Designing a minibinder for a Rap1a domain protein

The target is a Rap1a immunity protein domain-containing protein from Pseudoxanthomonas, possibly just one domain of it.

Target sequence: MLAAMTVVDGACALTVADYEAQRDSADPEVRIAQGIYLLGLGNGFTYANAALATGGQRPLYCAPPKLALNEDNYRRIIDEALRKAREDGRVRDEEPVELFLLIGLSRTFPCA

The starting minibinder has 85 residues: NRLFSEEELEEMERRGRENLEEFFDFLEREGFDDLYDFFEGNERAARIMASMPLGPAFDAVTAQHGIPLSSEIRRKFAEFLKKLQ

The predicted pose of the binder on its target:
């Protein structure tokens, strides 16, 4: 969502480094603002995924429709995805954390 | 899934029910009868709308479903969604 507007470099997404600094910030306003962003991002993925399914396409992940995830749930999904990627040596601090949320959603809620 | 306990999954499910109830209560209170009927037949869309923050996703959903939202209705939806946060 936020990343859709930048010009040539397109690097306005929340980086892994930015995400971790915000998550670990001593300032609760920073943590709250991050939470609001993550909630919007994750719920946006929920809508996009439902649109794929409605269009007869394979969904990107299969969370039960009854579940409402909150920002802490999304943080835990991101953190687990980052942990696994680091075990594989596949994390760069400048990568967009939004990618890791999507990867994490797919691993946490796989489709049958 | 191995990330979330059964208790955490139950909390997510309860949160979903509560959000949905608050959303339908809002539609009923404001007298949005046509929208109430639409979302009653489209539970997945209702759950998404009930949990979305304000912004582009809200605009995309309303436009995609062809819901003709006047400025007054958009304002009331925006105020309702703020209260859910």
């Amino acid at each position: 969502m936020l990343a859709a507007m930048t010009v040539v470099d397109g690097a306005c997404a929340l980086t892994v480094a930015d995400y971790e600094a915000q998550r670990d910030s001593a300032d609760p306003e920073v943590r709250i603002a991050q939470g609001i962003y993550l909630l919007g991002l994750g719920n946006g993925f929920t809508y996009a995924n439902a649109a794929l399914a409605t269009g007869g396409q394979r969904p990107l992940y299969c969370a039960p429709p009854k579940l409402a995830l909150n920002e802490d749930n999304y943080r835990r999904i991101i953190d687990e995805a980052l942990r696994k990627a680091r075990e594989d040596g596949r994390v760069r601090d400048e990568e967009p954390v939004e990618l890791f949320l999507l990867i994490g959603l797919s691993r946490t809620f796989p489709c049958a | 899934n191995r990330l979330f306990s059964e208790e955490e999954l139950e909390e997510m499910e309860r949160r979903g029910r509560e959000n949905l109830e608050e959303f339908f209560d809002f539609l009923e209170r404001e007298g949005f009868d046509d929208l109430y009927d639409f979302f009653e037949g489209n539970e997945r869309a209702a759950r998404i709308m009930a949990s979305m923050p304000l912004g582009p996703a809200f605009d995309a959903v309303t436009a995609q479903h062809g819901i003709p939202l006047s400025s007054e209705i958009r304002r009331k939806f925006a105020e309702f969604l703020k209260k859910l946060q």

The target's site combines helical residues, including N43, Y47, N73, R76 and I77, with a loop running from P64 to N70, and F109 near the chain's end. Every structure and binding outcome here is computed, not measured. Each round makes substitutions in the parent sequence, the best design so far.

Problem: Round 1 changes E to L at position 8 and E to S at position 13. Binder E8, in helix 1, forms a salt bridge with target R76, while E13 packs against target K66. Would the variant bind any differently from the parent sequence?

Solution: Yes, it is predicted to bind far more weakly, and no reliable pose emerges. Leucine cannot pair with arginine's charge, a plausible cause, though removing the acid beside target K66 may also matter.

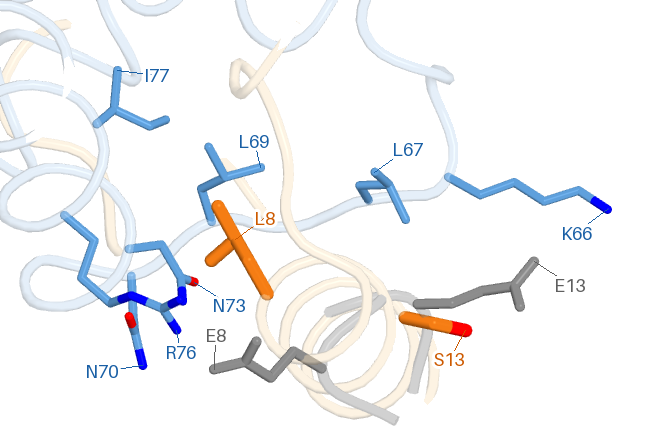
E to L at position 8 and E to S at position 13, overlaid on the parent's pose near target K66 and R76, with old side chains gray, new ones orange and target residues blue. Dashes in these pictures mark polar contacts in a single prediction; a bond that most other predictions lack is treated as absent in the text.

Problem: Round 2 changes L to E at position 3 and M to H at position 52, both in loops. Binder L3 rests on target I77, E80 and T108, and its backbone hydrogen-bonds to R76. Binder M52 grazes target N43 and Y47. Is binding unchanged?

Solution: No, predicted binding falls sharply, with no dependable placement. A glutamate would sit poorly beside the target's nonpolar I77 and acidic E80, although histidine may share the blame.

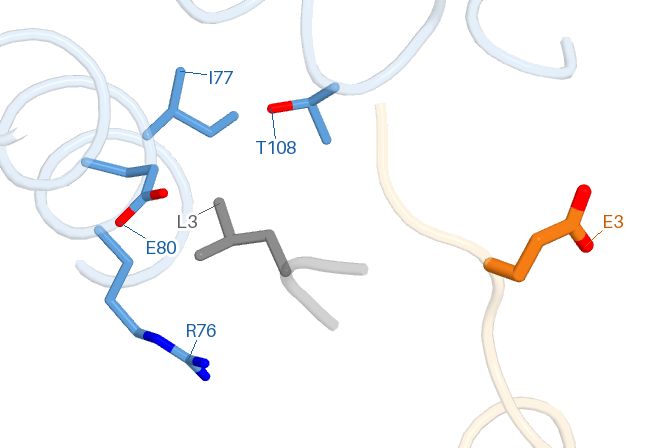
L to E at position 3, overlaid on the parent's pose beside target R76, I77, E80 and T108.

Problem: Round 3 changes L to A at position 3, the leucine lying against target I77, and A to D at position 57, a helix 4 residue without a steady contact. Is this an improvement or a regression?

Solution: A large predicted regression, leaving the pose uncertain. Alanine probably covers too little of the surface leucine occupies, but the added acid's effect cannot be separated out.

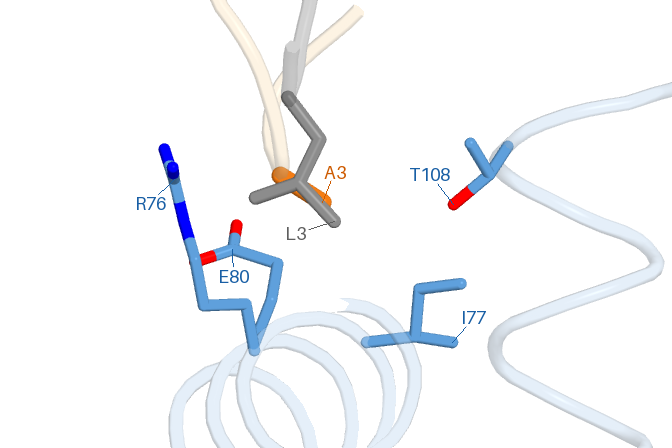
L to A at position 3, with target R76, I77, E80 and T108.

Problem: Round 4 changes L to K at position 9 and A to E at position 60. Binder L9, in helix 1, brushes target L67, while A60, in helix 4, has no lasting contact. Is affinity expected to increase?

Solution: No, a decrease is expected, and the model cannot place the binder with confidence. A charge beside the target's nonpolar L67 may be unfavorable, though such marginal contacts explain little.

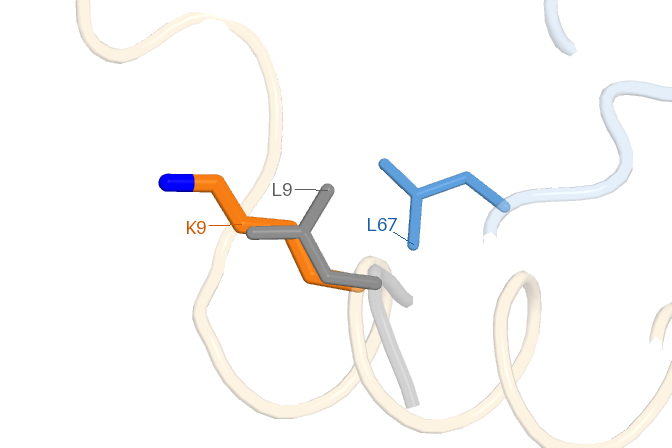
L to K at position 9, beside target L67.

Problem: Round 5 changes M to R at position 12 and E to K at position 13, both in helix 1. Binder M12 nestles against target L67, L69 and N73 and shares a backbone hydrogen bond with A68. Binder E13 touches target K66. Would binding differ from that of the parent sequence?

Solution: Yes, it is modelled as much weaker, without a settled pose. Arginine would bring charge against the target's leucines, and the new lysine could repel target K66. Either might suffice.

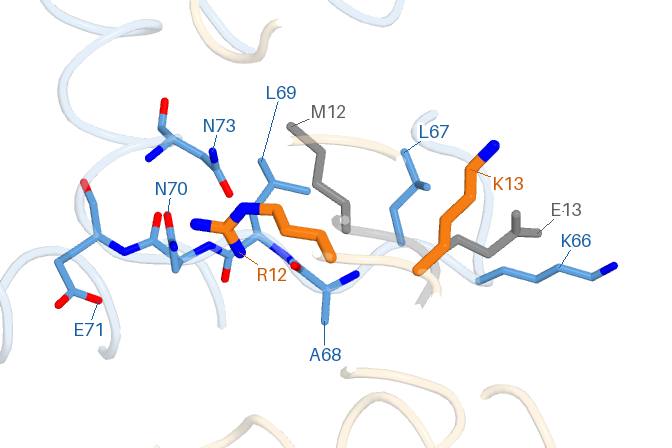
M to R at position 12 and E to K at position 13, overlaid on the parent's pose near target K66, L67, L69 and N73.

Problem: Round 6 changes L to P at position 3 and M to T at position 52. The leucine meets target R76, I77, E80 and T108, whereas the methionine only skims N43 and Y47. Does binding stay the same?

Solution: No, computed binding drops steeply and no clear pose remains. Proline shortens the side chain and constrains the backbone that bonds to target R76. E, A and P at binder position 3 all accompany large losses, suggesting that leucine's nonpolar bulk matters, though none is tested alone.

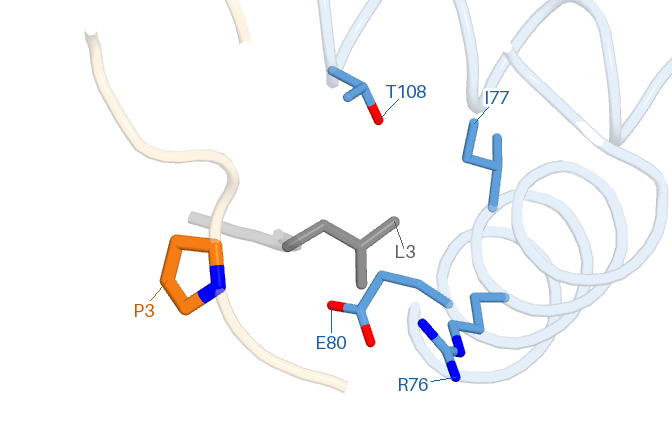
L to P at position 3, with target R76, I77, E80 and T108.

Problem: Round 7 changes N to L at position 1 and M to Y at position 12. The binder's terminal N1 touches target T108, and M12 lies against target L67, L69 and N73. Is the variant a step forward or back?

Solution: A long step back in predicted binding, with no trustworthy pose. A rigid aromatic ring may not fit where flexible methionine does, but the terminal substitution could contribute.

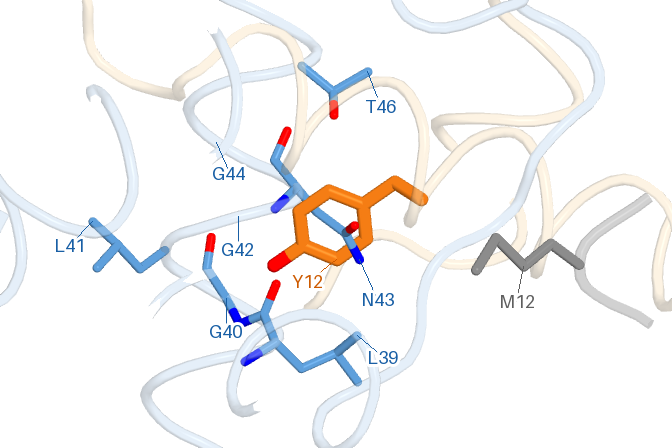
M to Y at position 12, overlaid on the parent's pose, with target G40, N43, G44 and T46.

Problem: Round 8 changes R to D at position 47 and M to A at position 52. Binder R47, in helix 3, packs against target K66, and M52, in the following loop, lightly contacts target N43 and Y47. Is higher affinity expected?

Solution: Yes, an increase is expected, and this variant becomes the parent sequence. Binder D47 forms a salt bridge with target K66, while A52 packs against target N43, T46 and Y47 and makes a backbone hydrogen bond to Y47. The pose shifts: binder A50 reaches target K66, while binder S51 loses its bond to target N43 and binder P53 leaves target G40. Turning repulsion into attraction probably helps, and the small alanine may let the loop approach closer, but their shares are unknown.

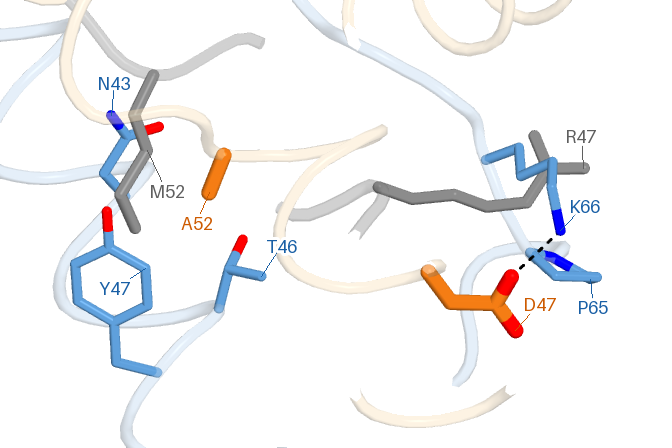
R to D at position 47 and M to A at position 52, with both binders superimposed near target N43, T46, Y47 and K66.

Problem: Round 9 changes F to E at position 4 and Q to H at position 85. Binder F4, in the opening loop, packs against target N73, R76, I77, T108 and F109. The terminal Q85 hardly reaches target T54. Would the variant bind differently?

Solution: Yes, far more weakly by prediction, and its placement is unresolved. Exchanging a well-packed ring for a charge beside target I77 and F109 seems the likelier cause.

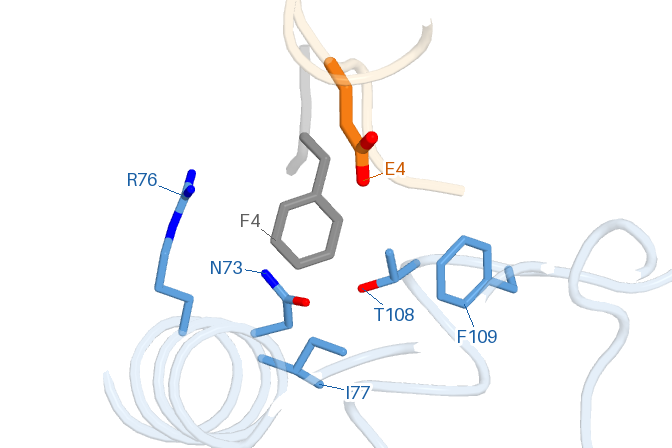
F to E at position 4, with target N73, R76, I77, T108 and F109.

Problem: Round 10 changes D to K at position 47 and M to L at position 49, both in helix 3. Binder D47 pairs with target K66, and M49 makes no consistent contact. Is binding left as it is?

Solution: No, modelled binding falls a long way, with no credible pose. Lysine facing lysine would replace a salt bridge with repulsion, consistent with round 8, although the leucine's role is not isolated.

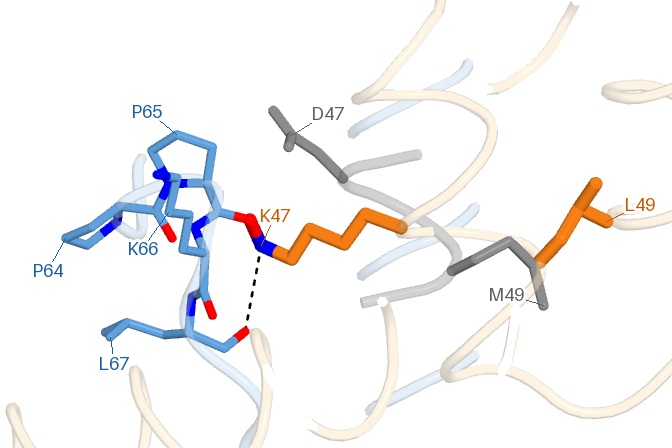
D to K at position 47 and M to L at position 49, near target P64, P65, K66 and L67.

Problem: Round 11 changes A to E at position 50 and S to F at position 51, in helix 3. Binder A50 touches target K66, and S51 now hydrogen-bonds to the backbone of target L67. Is this an improvement or a regression?

Solution: A large predicted regression. Binder E50 touches target K66 without forming a salt bridge, and F51, lacking serine's hydroxyl, only grazes target T46, Y47 and L67. Binder A52 also loses target N43 and T46, suggesting that the added bulk pushes this segment away.

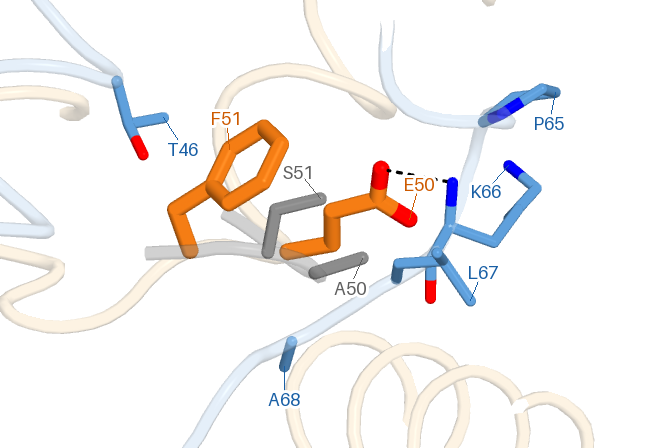
A to E at position 50 and S to F at position 51, near target T46, K66 and L67.

Problem: Round 12 changes L to M at position 9 and E to M at position 40. Binder L9 just brushes target L67 and F109, while E40, in helix 2, has no steady contact. Is affinity expected to rise?

Solution: Yes, a rise is expected, and both substitutions enter the parent sequence. Binder M9 packs against target P64, L67 and F109, while M40 still makes no steady contact. The gain comes despite some lost contacts, including the bond from binder A52 to target Y47. Methionine's longer nonpolar reach at position 9 is a likely reason, though position 40 could act indirectly.

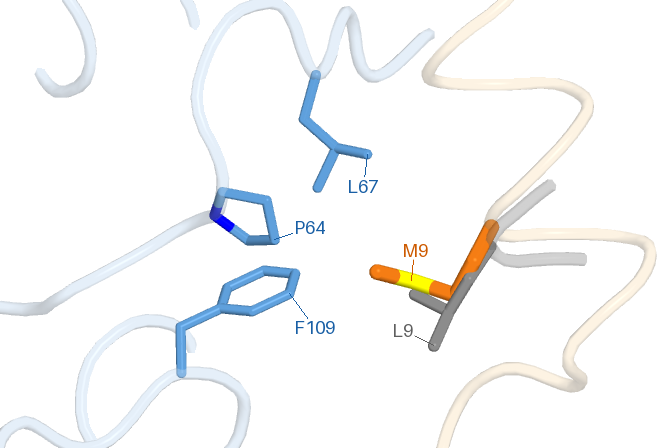
L to M at position 9, with target P64, L67 and F109.

Problem: Round 13 changes E to D at position 8 and R to K at position 44. Binder E8 forms a salt bridge with target R76, and R44, in helix 3, rests on target T54. Would binding be any different?

Solution: Yes, it is predicted to be stronger, so this becomes the parent sequence. Binder D8 keeps the salt bridge, while K44 has no steady contact. Binder E43 gains a salt bridge with target K66, and binder D47 now also packs against that lysine. This closer charge pairing may explain the gain, but neither substitution can be credited alone.

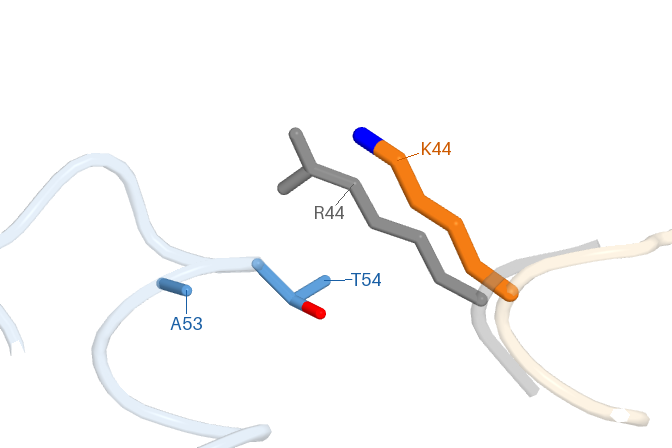
R to K at position 44, near target A53 and T54.

Problem: Round 14 changes M to I at position 12 and R to L at position 15, in helix 1. Binder M12 packs against target L67, L69 and N73. Binder R15 touches target N70 and hydrogen-bonds to target N73 and the A68 backbone. Does binding hold steady?

Solution: No, predicted binding plunges, and no firm pose is found. Leucine cannot make arginine's side-chain hydrogen bonds, and branched isoleucine may fit methionine's space poorly.

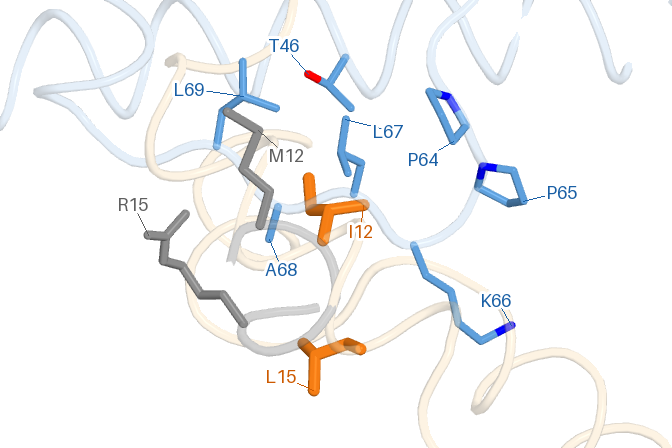
M to I at position 12 and R to L at position 15, overlaid on the parent's pose near target L67, A68 and L69.

Problem: Round 15 changes D to Y at position 8 and E to Q at position 43. These binder acids, in helices 1 and 3, form salt bridges with target R76 and K66 respectively. Is the variant better or worse?

Solution: Much worse in computed binding, with the pose in doubt. Both replacements are uncharged, so lost charge pairing is the probable cause, at either position or both.

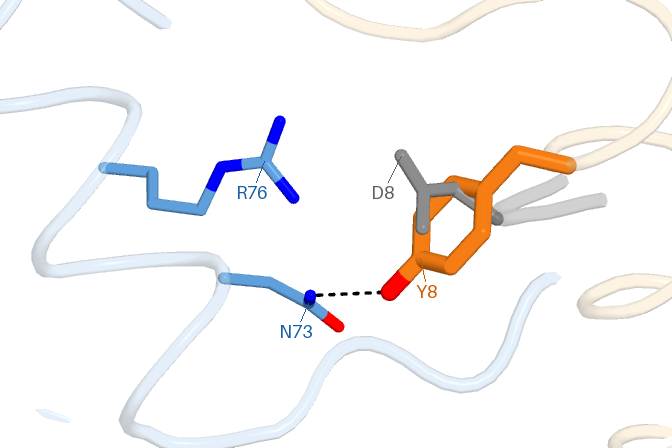
D to Y at position 8, with target N73 and R76.

Problem: Round 16 changes M to I at position 12 and D to K at position 47. Binder M12 sits against target L67, L69 and N73, and D47 pairs with target K66. Is an increase in affinity expected?

Solution: No, a large decrease is expected, again without a reliable pose. Poor isoleucine fit and repulsion from target K66 are both plausible. Each substitution appears in an earlier losing pair, but neither is tested singly.

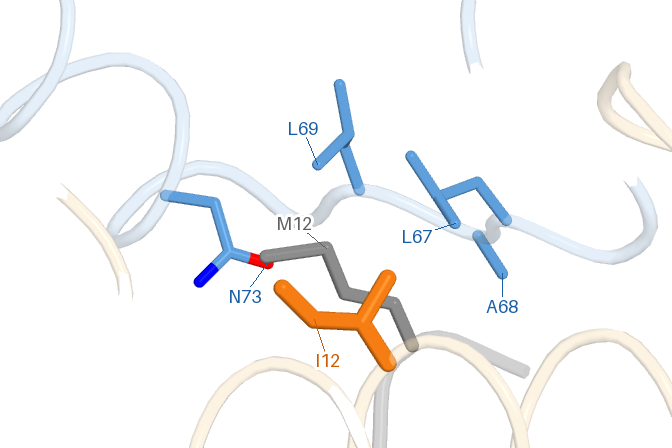
M to I at position 12, with target L67, A68, L69 and N73.

The best design is the round 13 variant, which carries the substitutions from rounds 8, 12 and 13. It is predicted to bind far better than the start, with a confidently modelled interface.

Final sequence: NRLFSEEDMEEMERRGRENLEEFFDFLEREGFDDLYDFFMGNEKAADIMASAPLGPAFDAVTAQHGIPLSSEIRRKFAEFLKKLQ

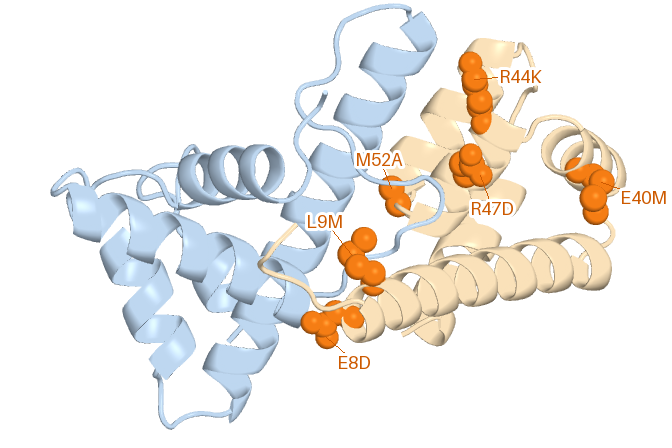
The whole final complex, with the target pale blue, the binder pale orange and side chains that differ from the start as orange spheres.

The predictions favor nonpolar packing flanked by complementary charges, though paired substitutions make each preference an inference. Binder L3 and F4 supply bulk against target I77, T108 and F109, and flexible methionines at binder positions 9 and 12 cover target L67 and its neighbors. Binder R15 adds hydrogen bonds to target A68 and N73. Acids are favored at binder position 8, facing target R76, and at 43 and 47, facing target K66. Small residues suit binder positions 50 to 52, between target K66 and Y47.

The predictions argue against charging or shrinking the binder's nonpolar anchors, replacing M12 with branched or aromatic residues, neutralizing the paired acids, setting a positive charge opposite target K66, and crowding binder positions 50 and 51.